Designing a minibinder against NusA

The target was the bacterial transcription termination/antitermination protein NusA: MVVQAISREAGSRTKIAVYSNDENVDPIGACVGPKGARVAAVVDELKGEKIDIIKYSSDPIQFVAEALSPADVISVQMKEDGKSCTVIVPDDQLSLAIGKEGQNARLAAKLTGFKIDIRPESQGL

The starting minibinder was: SIEAEERRYNGIFFSGLAAARRAERKVKKGEVSKAEGIASQEREINGLIAQAKAMRKPILISKLRQIRDEAREAILNQ

A model of the two together, with the target as the first chain:
Amino acid sequence: MVVQAISREAGSRTKIAVYSNDENVDPIGACVGPKGARVAAVVDELKGEKIDIIKYSSDPIQFVAEALSPADVISVQMKEDGKSCTVIVPDDQLSLAIGKEGQNARLAAKLTGFKIDIRPESQGL
Amino acid sequence: SIEAEERRYNGIFFSGLAAARRAERKVKKGEVSKAEGIASQEREINGLIAQAKAMRKPILISKLRQIRDEAREAILNQ
């Protein structure tokens, strides 16, 4: 399991994209050797900020969908410019996908490198 | 081993993230100046970048540079 990308808003929230075959491993706890004190100091410092662990994908459609976790994504349509996409989410998850003051969507855009336009299912297509 | 190399890779990465957060927190609490906070996290993360270079891990180098530079900006904007 290795980190591929990070997007961060300091003091608030971080998304980390990891490439791994094994989703059962805590990437923070798994990254350190048997020296408990050094591990504990790193882990303690990381707890003060929400960290979303995202599955990296080389498929941009799948990667954008993962990056908008915890929202469920119905579809991702890449635009012709190859730099932006439209994401369709359930109507009742629009606020979750956008996040407070747009934070979730902004972090997902930073993480993936795409401009993300989120639309609810009833108003998308 | 592959497992040990991945553990070292992730240890370097998360140590860099922790260094950035520690400096940001200490500056916000007034325990150190902005200049001291920036210098301390850049020194620590630059050491981690040197380790990542020795491992020939360009993605890790890039992410550590991102963390370092974004922490500097976050501290300046406090």
């Amino acid at each position: 399991m290795v980190v591929q990308a990070i997007s961060r808003e300091a003091g608030s929230r971080t998304k980390i994209a990891v490439y791994s075959n094994d989703e059962n491993v805590d990437p923070i706890g798994a990254c350190v050797g048997p020296k408990g004190a050094r591990v504990a100091a790193v882990v303690d410092e990381l707890k003060g900020e929400k960290i979303d662990i995202i599955k990296y994908s080389s498929d941009p459609i799948q990667f954008v969908a993962e990056a908008l976790s915890p929202a469920d994504v119905i579809s991702v349509q890449m635009k012709e410019d190859g730099k932006s996409c439209t994401v369709i989410v359930p109507d009742d998850q629009l606020s979750l996908a956008i996040g407070k003051e747009g934070q979730n969507a902004r972090l997902a855009a930073k993480l993936t490198g795409f401009k993300i336009d989120i639309r609810p299912e009833s108003q998308g297509l | 081993s592959i497992e040990a190399e991945e553990r070292r890779y992730n240890g370097i990465f998360f140590s860099g993230l922790a260094a950035a957060r520690r400096a940001e927190r200490k500056v916000k609490k007034g325990e150190v100046s902005k200049a001291e906070g920036i210098a301390s996290q850049e020194r620590e993360i630059n050491g981690l970048i040197a380790q990542a270079k020795a491992m020939r891990k360009p993605i890790l180098i890039s992410k550590l540079r991102q963390i370092r530079d974004e922490a500097r900006e976050a501290i300046l904007n406090q």

All structures and binding effects described here are computed predictions that only experiments could confirm.

1. The starting design served as the reference, the running best against which a variant was judged. I59->R changed a residue in the binder's third helix that packed against target Q4. The variant was predicted to bind much more weakly. Arginine only grazed Q4, and binder Y9 lost its hydrogen bond to the backbone of target V3. A long, charged side chain probably fitted this strand less well than compact isoleucine.

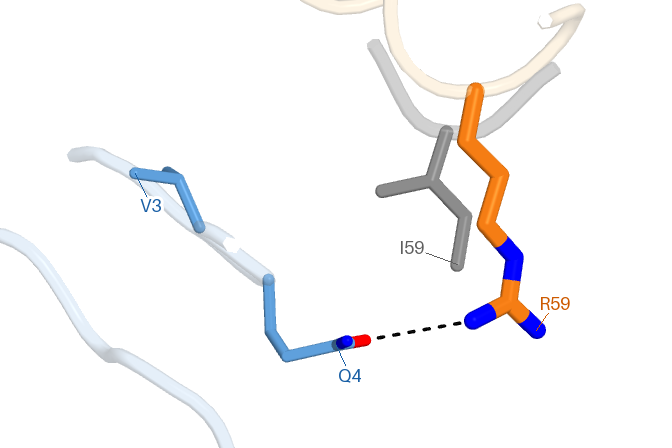
I59->R beside target V3 and Q4, with the old side chain gray, the new one orange and the target's residues blue. These views use one predicted model apiece and draw its polar contacts as dashes; the discussion ignores those that don't recur across predictions.

2. A18->N replaced a small residue in the binder's first helix that lay against V42 and E45 on a target helix. Computed binding went down sharply. No reliable pose emerged, so the new contacts were unknown, but a polar amide may have been hard to bury against valine without hydrogen-bond partners.

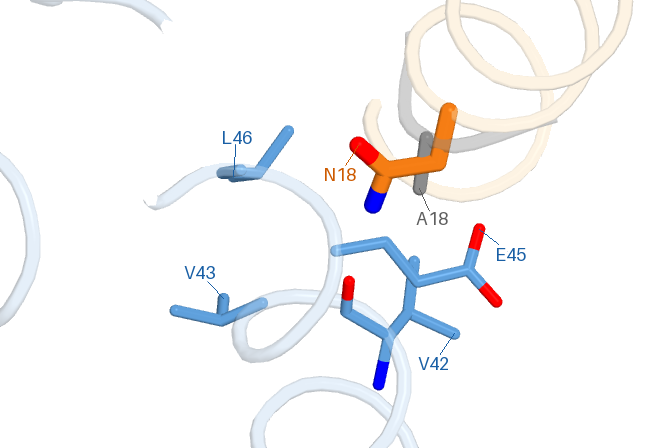
A18->N with target V42, V43, E45 and L46.

3. R25->M altered a first-helix arginine that formed a salt bridge with target E45. The predicted effect was negative. Methionine rested on target K47 instead, and binder R21 lost its hydrogen bond to the E45 backbone. An uncharged side chain with no hydrogen-bond donor was presumably a poor partner for this acidic spot.

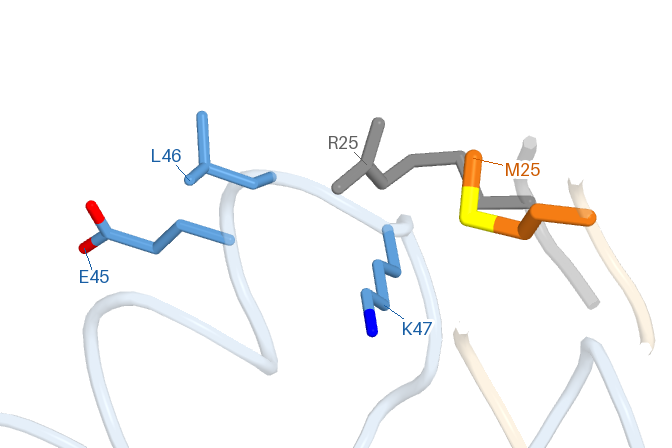
R25->M near target E45, L46 and K47.

4. L17->W changed a first-helix leucine nestled among target I6, R8 and L46. This variant was far inferior by the score, and its placement on the target was uncertain. Tryptophan is also hydrophobic, but its rigid double ring was probably too large for the space that leucine filled.

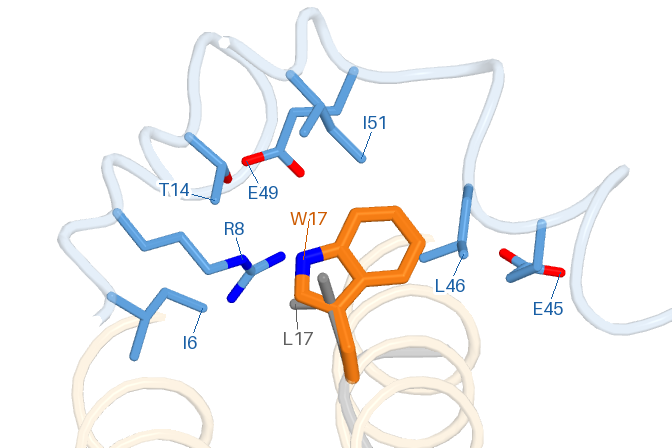
L17->W, laid onto the earlier design's pose, among target I6, R8, T14, E45, L46, E49 and I51.

5. I59->Y returned to the isoleucine that touched target Q4. The edit was predicted to diminish binding greatly. Tyrosine made no consistent contact with the target, and a new hydrogen bond from binder R21 to the backbone of target E49 did not compensate. As with arginine, a larger side chain seemed unable to reproduce isoleucine's close fit.

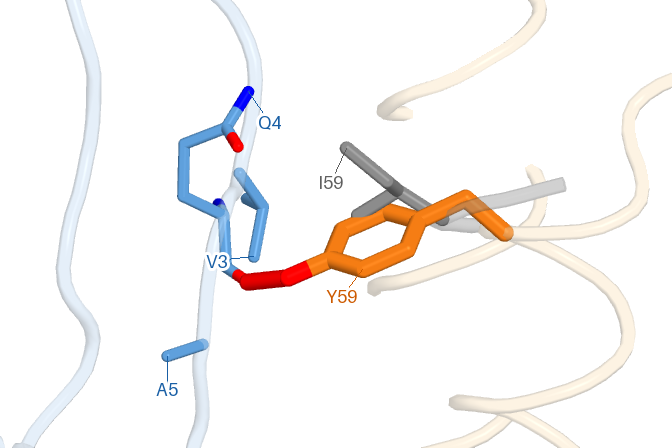
I59->Y alongside target V3, Q4 and A5.

6. R22->Q edited a first-helix residue that leaned on target E45 and shared a backbone hydrogen bond with it. Computed binding went down. Glutamine kept both interactions, so the local contacts did not explain the decline. Removing a positive charge next to a glutamate may have weakened their electrostatic attraction.

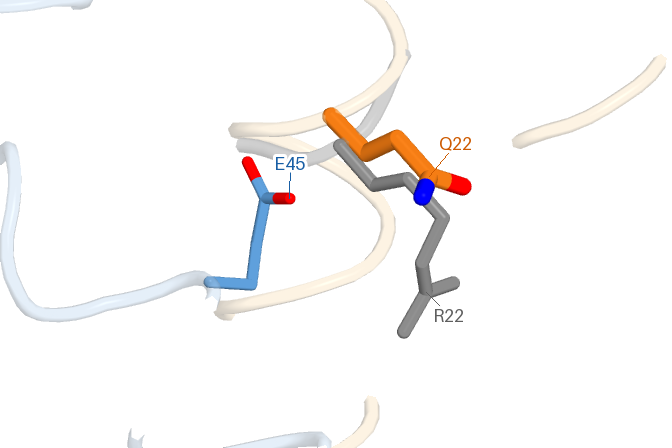
R22->Q next to target E45.

7. N10->D put a negative charge on a first-helix residue that hydrogen-bonded to the backbone of target M1 and touched target C31. The variant was predicted to bind more weakly. Aspartate still touched M1, but neither it nor binder E6 now hydrogen-bonded to that backbone. Asparagine's side chain can donate hydrogen bonds and aspartate's ordinarily cannot, which may have mattered here.

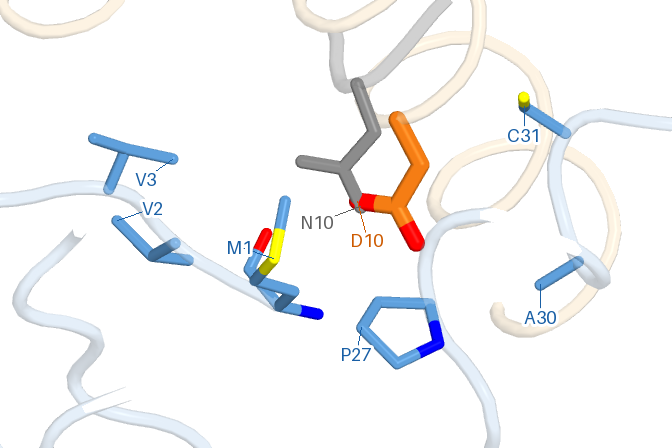
N10->D with target M1, V2, V3, P27, A30 and C31.

8. E70->Q removed the charge from a third-helix residue that only brushed target R8. The result was inferior by the score. Glutamine's contact with R8 was equally marginal, offering no direct explanation. Opposite charges attract without touching, however, so glutamate may have contributed from a distance.

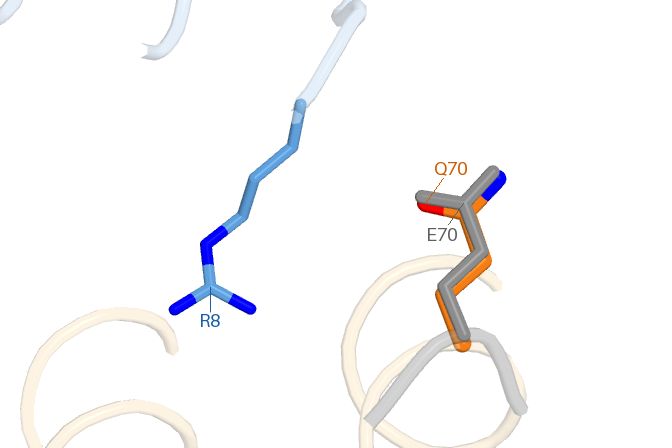
E70->Q near target R8.

9. F14->M replaced a first-helix aromatic ring surrounded by target V3, I16, I28, C31 and L46. The predicted effect was negative. Methionine retained I16, C31 and L46 and reached P27, but gave up V3 and I28. A slim, flexible chain probably filled this hydrophobic hollow less completely than a broad ring.

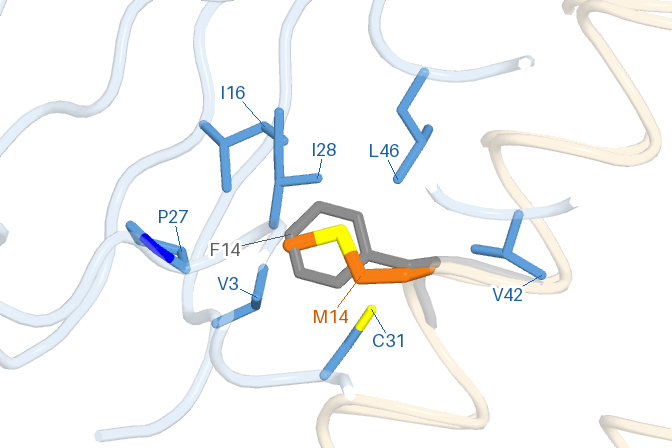
F14->M among target V3, I16, P27, I28, C31, V42 and L46.

10. A18->V enlarged the alanine facing target V42 and E45. Computed binding stayed about the same, and the reference was kept. Valine touched the same residues, while nearby binder F14, L17 and R21 shed some packing. Taken with the asparagine variant, this suggested that the site tolerated modest nonpolar bulk without rewarding it, but was less accepting of polarity.

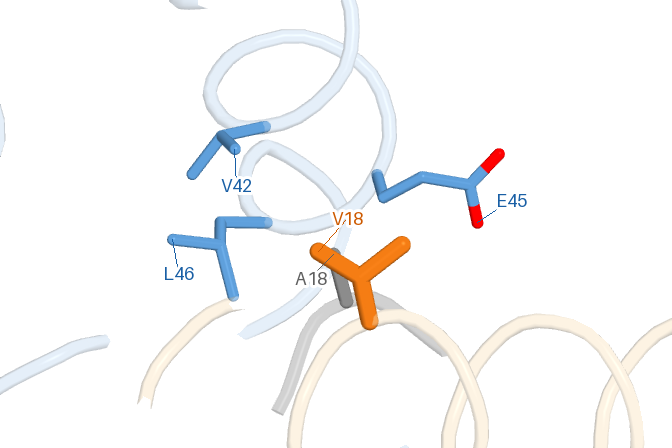
A18->V facing target V42, E45 and L46.

11. E6->Y changed a glutamate early in the first helix that packed against target M1 and V2 and hydrogen-bonded to the M1 backbone. The edit was predicted to diminish binding. Tyrosine merely skimmed target M1 and N21, and binder N10 also lost its hydrogen bond to M1. The ring apparently could not take over glutamate's polar hold on the start of the target chain.

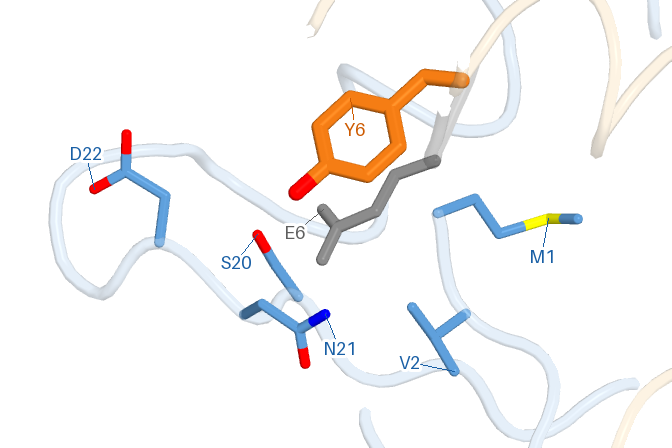
E6->Y with target M1, V2, S20, N21 and D22.

12. K63->H edited a third-helix lysine that lay against A5 on a target strand. The variant was predicted to bind more weakly. Histidine touched target Q4 and I6 and hydrogen-bonded to the Q4 backbone, but binder Y9 lost its hydrogen bond to target V3, and binder I59 lost contact with Q4. The polar ring may have gained its own contacts at its neighbors' expense.

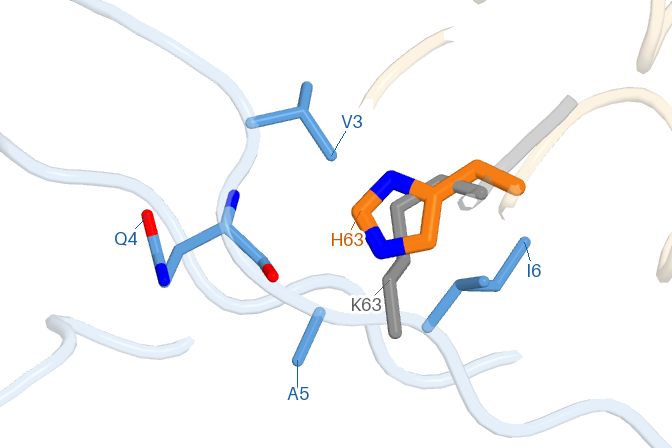
K63->H against target V3, Q4, A5 and I6.

13. R21->I replaced a well-connected first-helix arginine. It packed against target E45, G48 and E49, hydrogen-bonded to the E45 backbone and formed a salt bridge with E49, while sitting near the like charge of target R8. The predicted effect was positive, and this variant became the reference. Isoleucine packed against target L46 and E49. Hydrophobic contact with L46 and relief from repulsion by R8 probably outweighed the lost polar bonds. Binder F14 lost contact with target V3 here, as in several less favorable variants, so that shift alone was a poor guide.

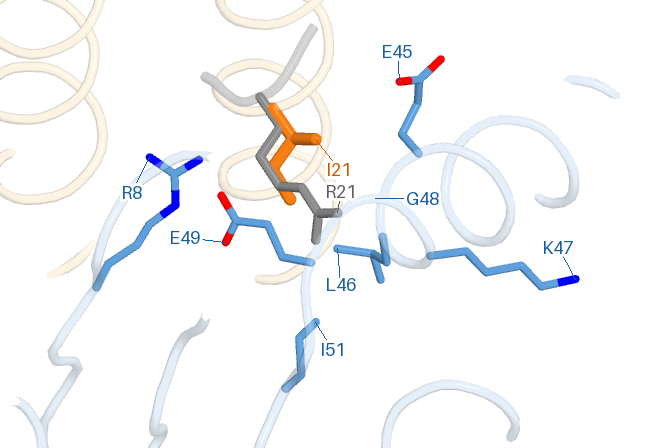
R21->I among target R8, E45, L46, K47, G48, E49 and I51.

14. A74->L, made on the reference carrying I21, enlarged a third-helix residue that scarcely reached A10 in a target loop. Computed binding fell steeply. Leucine did pack against A10, but binder Y9 lost its packing with target V3, and binder F13 with target I6. Extra bulk at the rim may have levered the binder away from more valuable contacts.

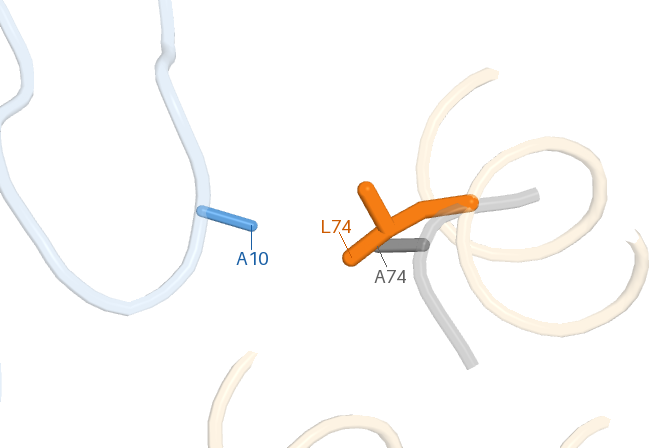
A74->L beside target A10.

15. K63->L revisited the third-helix lysine, which in the current reference touched target I6. The edit was predicted to boost binding, and the reference now carried R21->I + K63->L. Leucine lay along target V3, Q4 and A5. Binder E6 regained packing at the start of the target chain, and binder N10 recovered its hydrogen bond to the M1 backbone. Unlike histidine, an aliphatic side chain seemed to cover this strand while supporting the surrounding contacts.

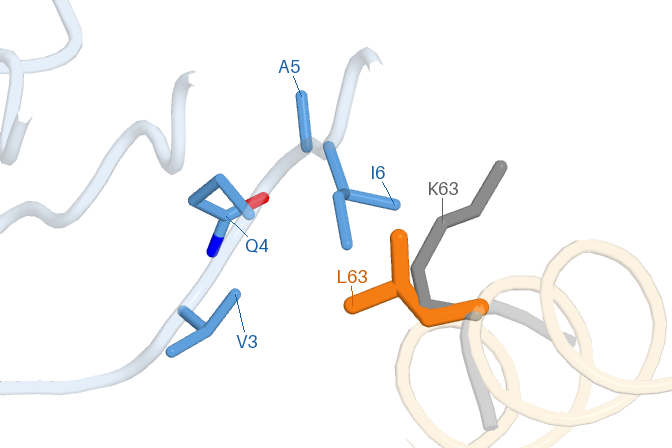
K63->L against target V3, Q4, A5 and I6.

16. R25->K exchanged one basic residue for another at the salt bridge with target E45. The predicted effect was about neutral, so arginine stayed. Lysine hydrogen-bonded to the E45 backbone in place of the salt bridge. Together with the methionine result, this suggested that a positive, hydrogen-bonding side chain mattered more than its exact geometry.

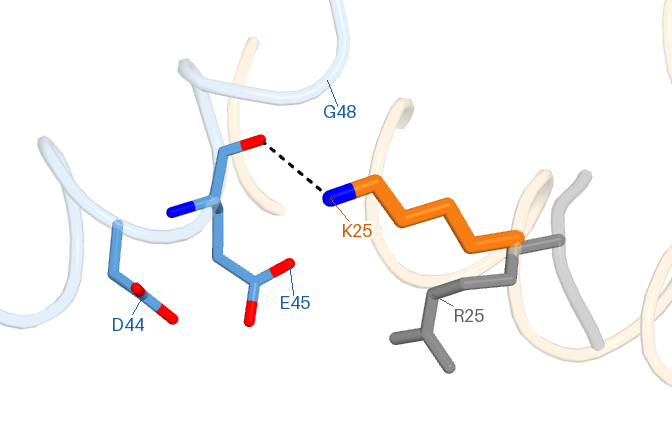
R25->K near target D44, E45 and G48.

17. I21->M changed the isoleucine that packed against target L46 and E49. The variant was roughly level by the score and did not replace the reference. Methionine touched the same residues, and binder N10 picked up contact with target C31. The position appeared to favor nonpolar character without demanding one particular shape.

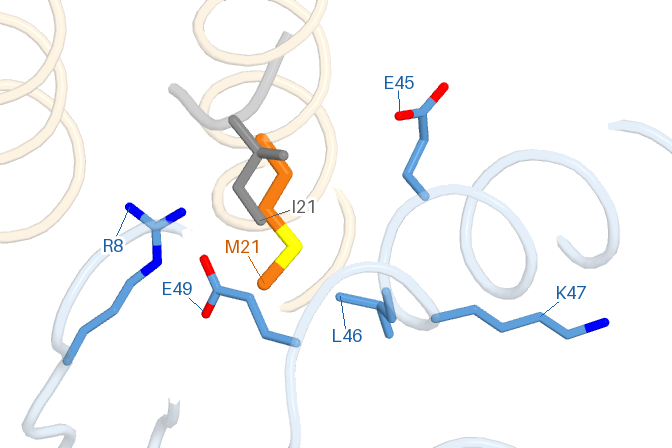
I21->M with target R8, E45, L46, K47 and E49.

The best design overall carried R21->I + K63->L. It was predicted to bind much more tightly than the start, with a confidently modelled interface.

Its sequence was: SIEAEERRYNGIFFSGLAAAIRAERKVKKGEVSKAEGIASQEREINGLIAQAKAMRKPILISLLRQIRDEAREAILNQ

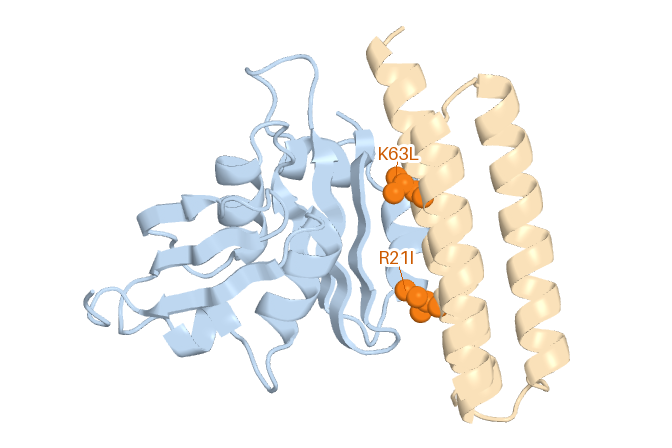
The final complex, with the target pale blue, the binder pale orange and the side chains that differ from the start shown as orange spheres.

Against NusA, the predictions favored a well-fitted hydrophobic face on the binder's first helix. Binder F13, F14 and L17 covered a patch formed by target V3, I6, I16, C31 and L46, with phenylalanine preferred to methionine at position 14 and leucine to tryptophan at 17. Binder position 18 suited alanine or valine, and 21 suited isoleucine or methionine. From the third helix, aliphatic I59 and L63 were favored along the target strand from V3 to A5. Binder Q66 and I67 met target I6, although they, like Y9 and F13, were never varied.

Around this core, the predictions favored keeping binder E6 and N10, which joined Y9 in hydrogen-bonding to the target backbone at M1 and V3. They also favored positive charge at binder positions 22 and 25, facing target E45, and glutamate at 70 near target R8, which formed a salt bridge with binder E24. The changes to avoid were large side chains at binder positions 17, 59 and 74, tyrosine at 6, aspartate at 10, asparagine at 18 and histidine at 63. A new contact was not enough to improve predicted binding, and both retained edits replaced a charged side chain with an aliphatic one beside the target's hydrophobic patch.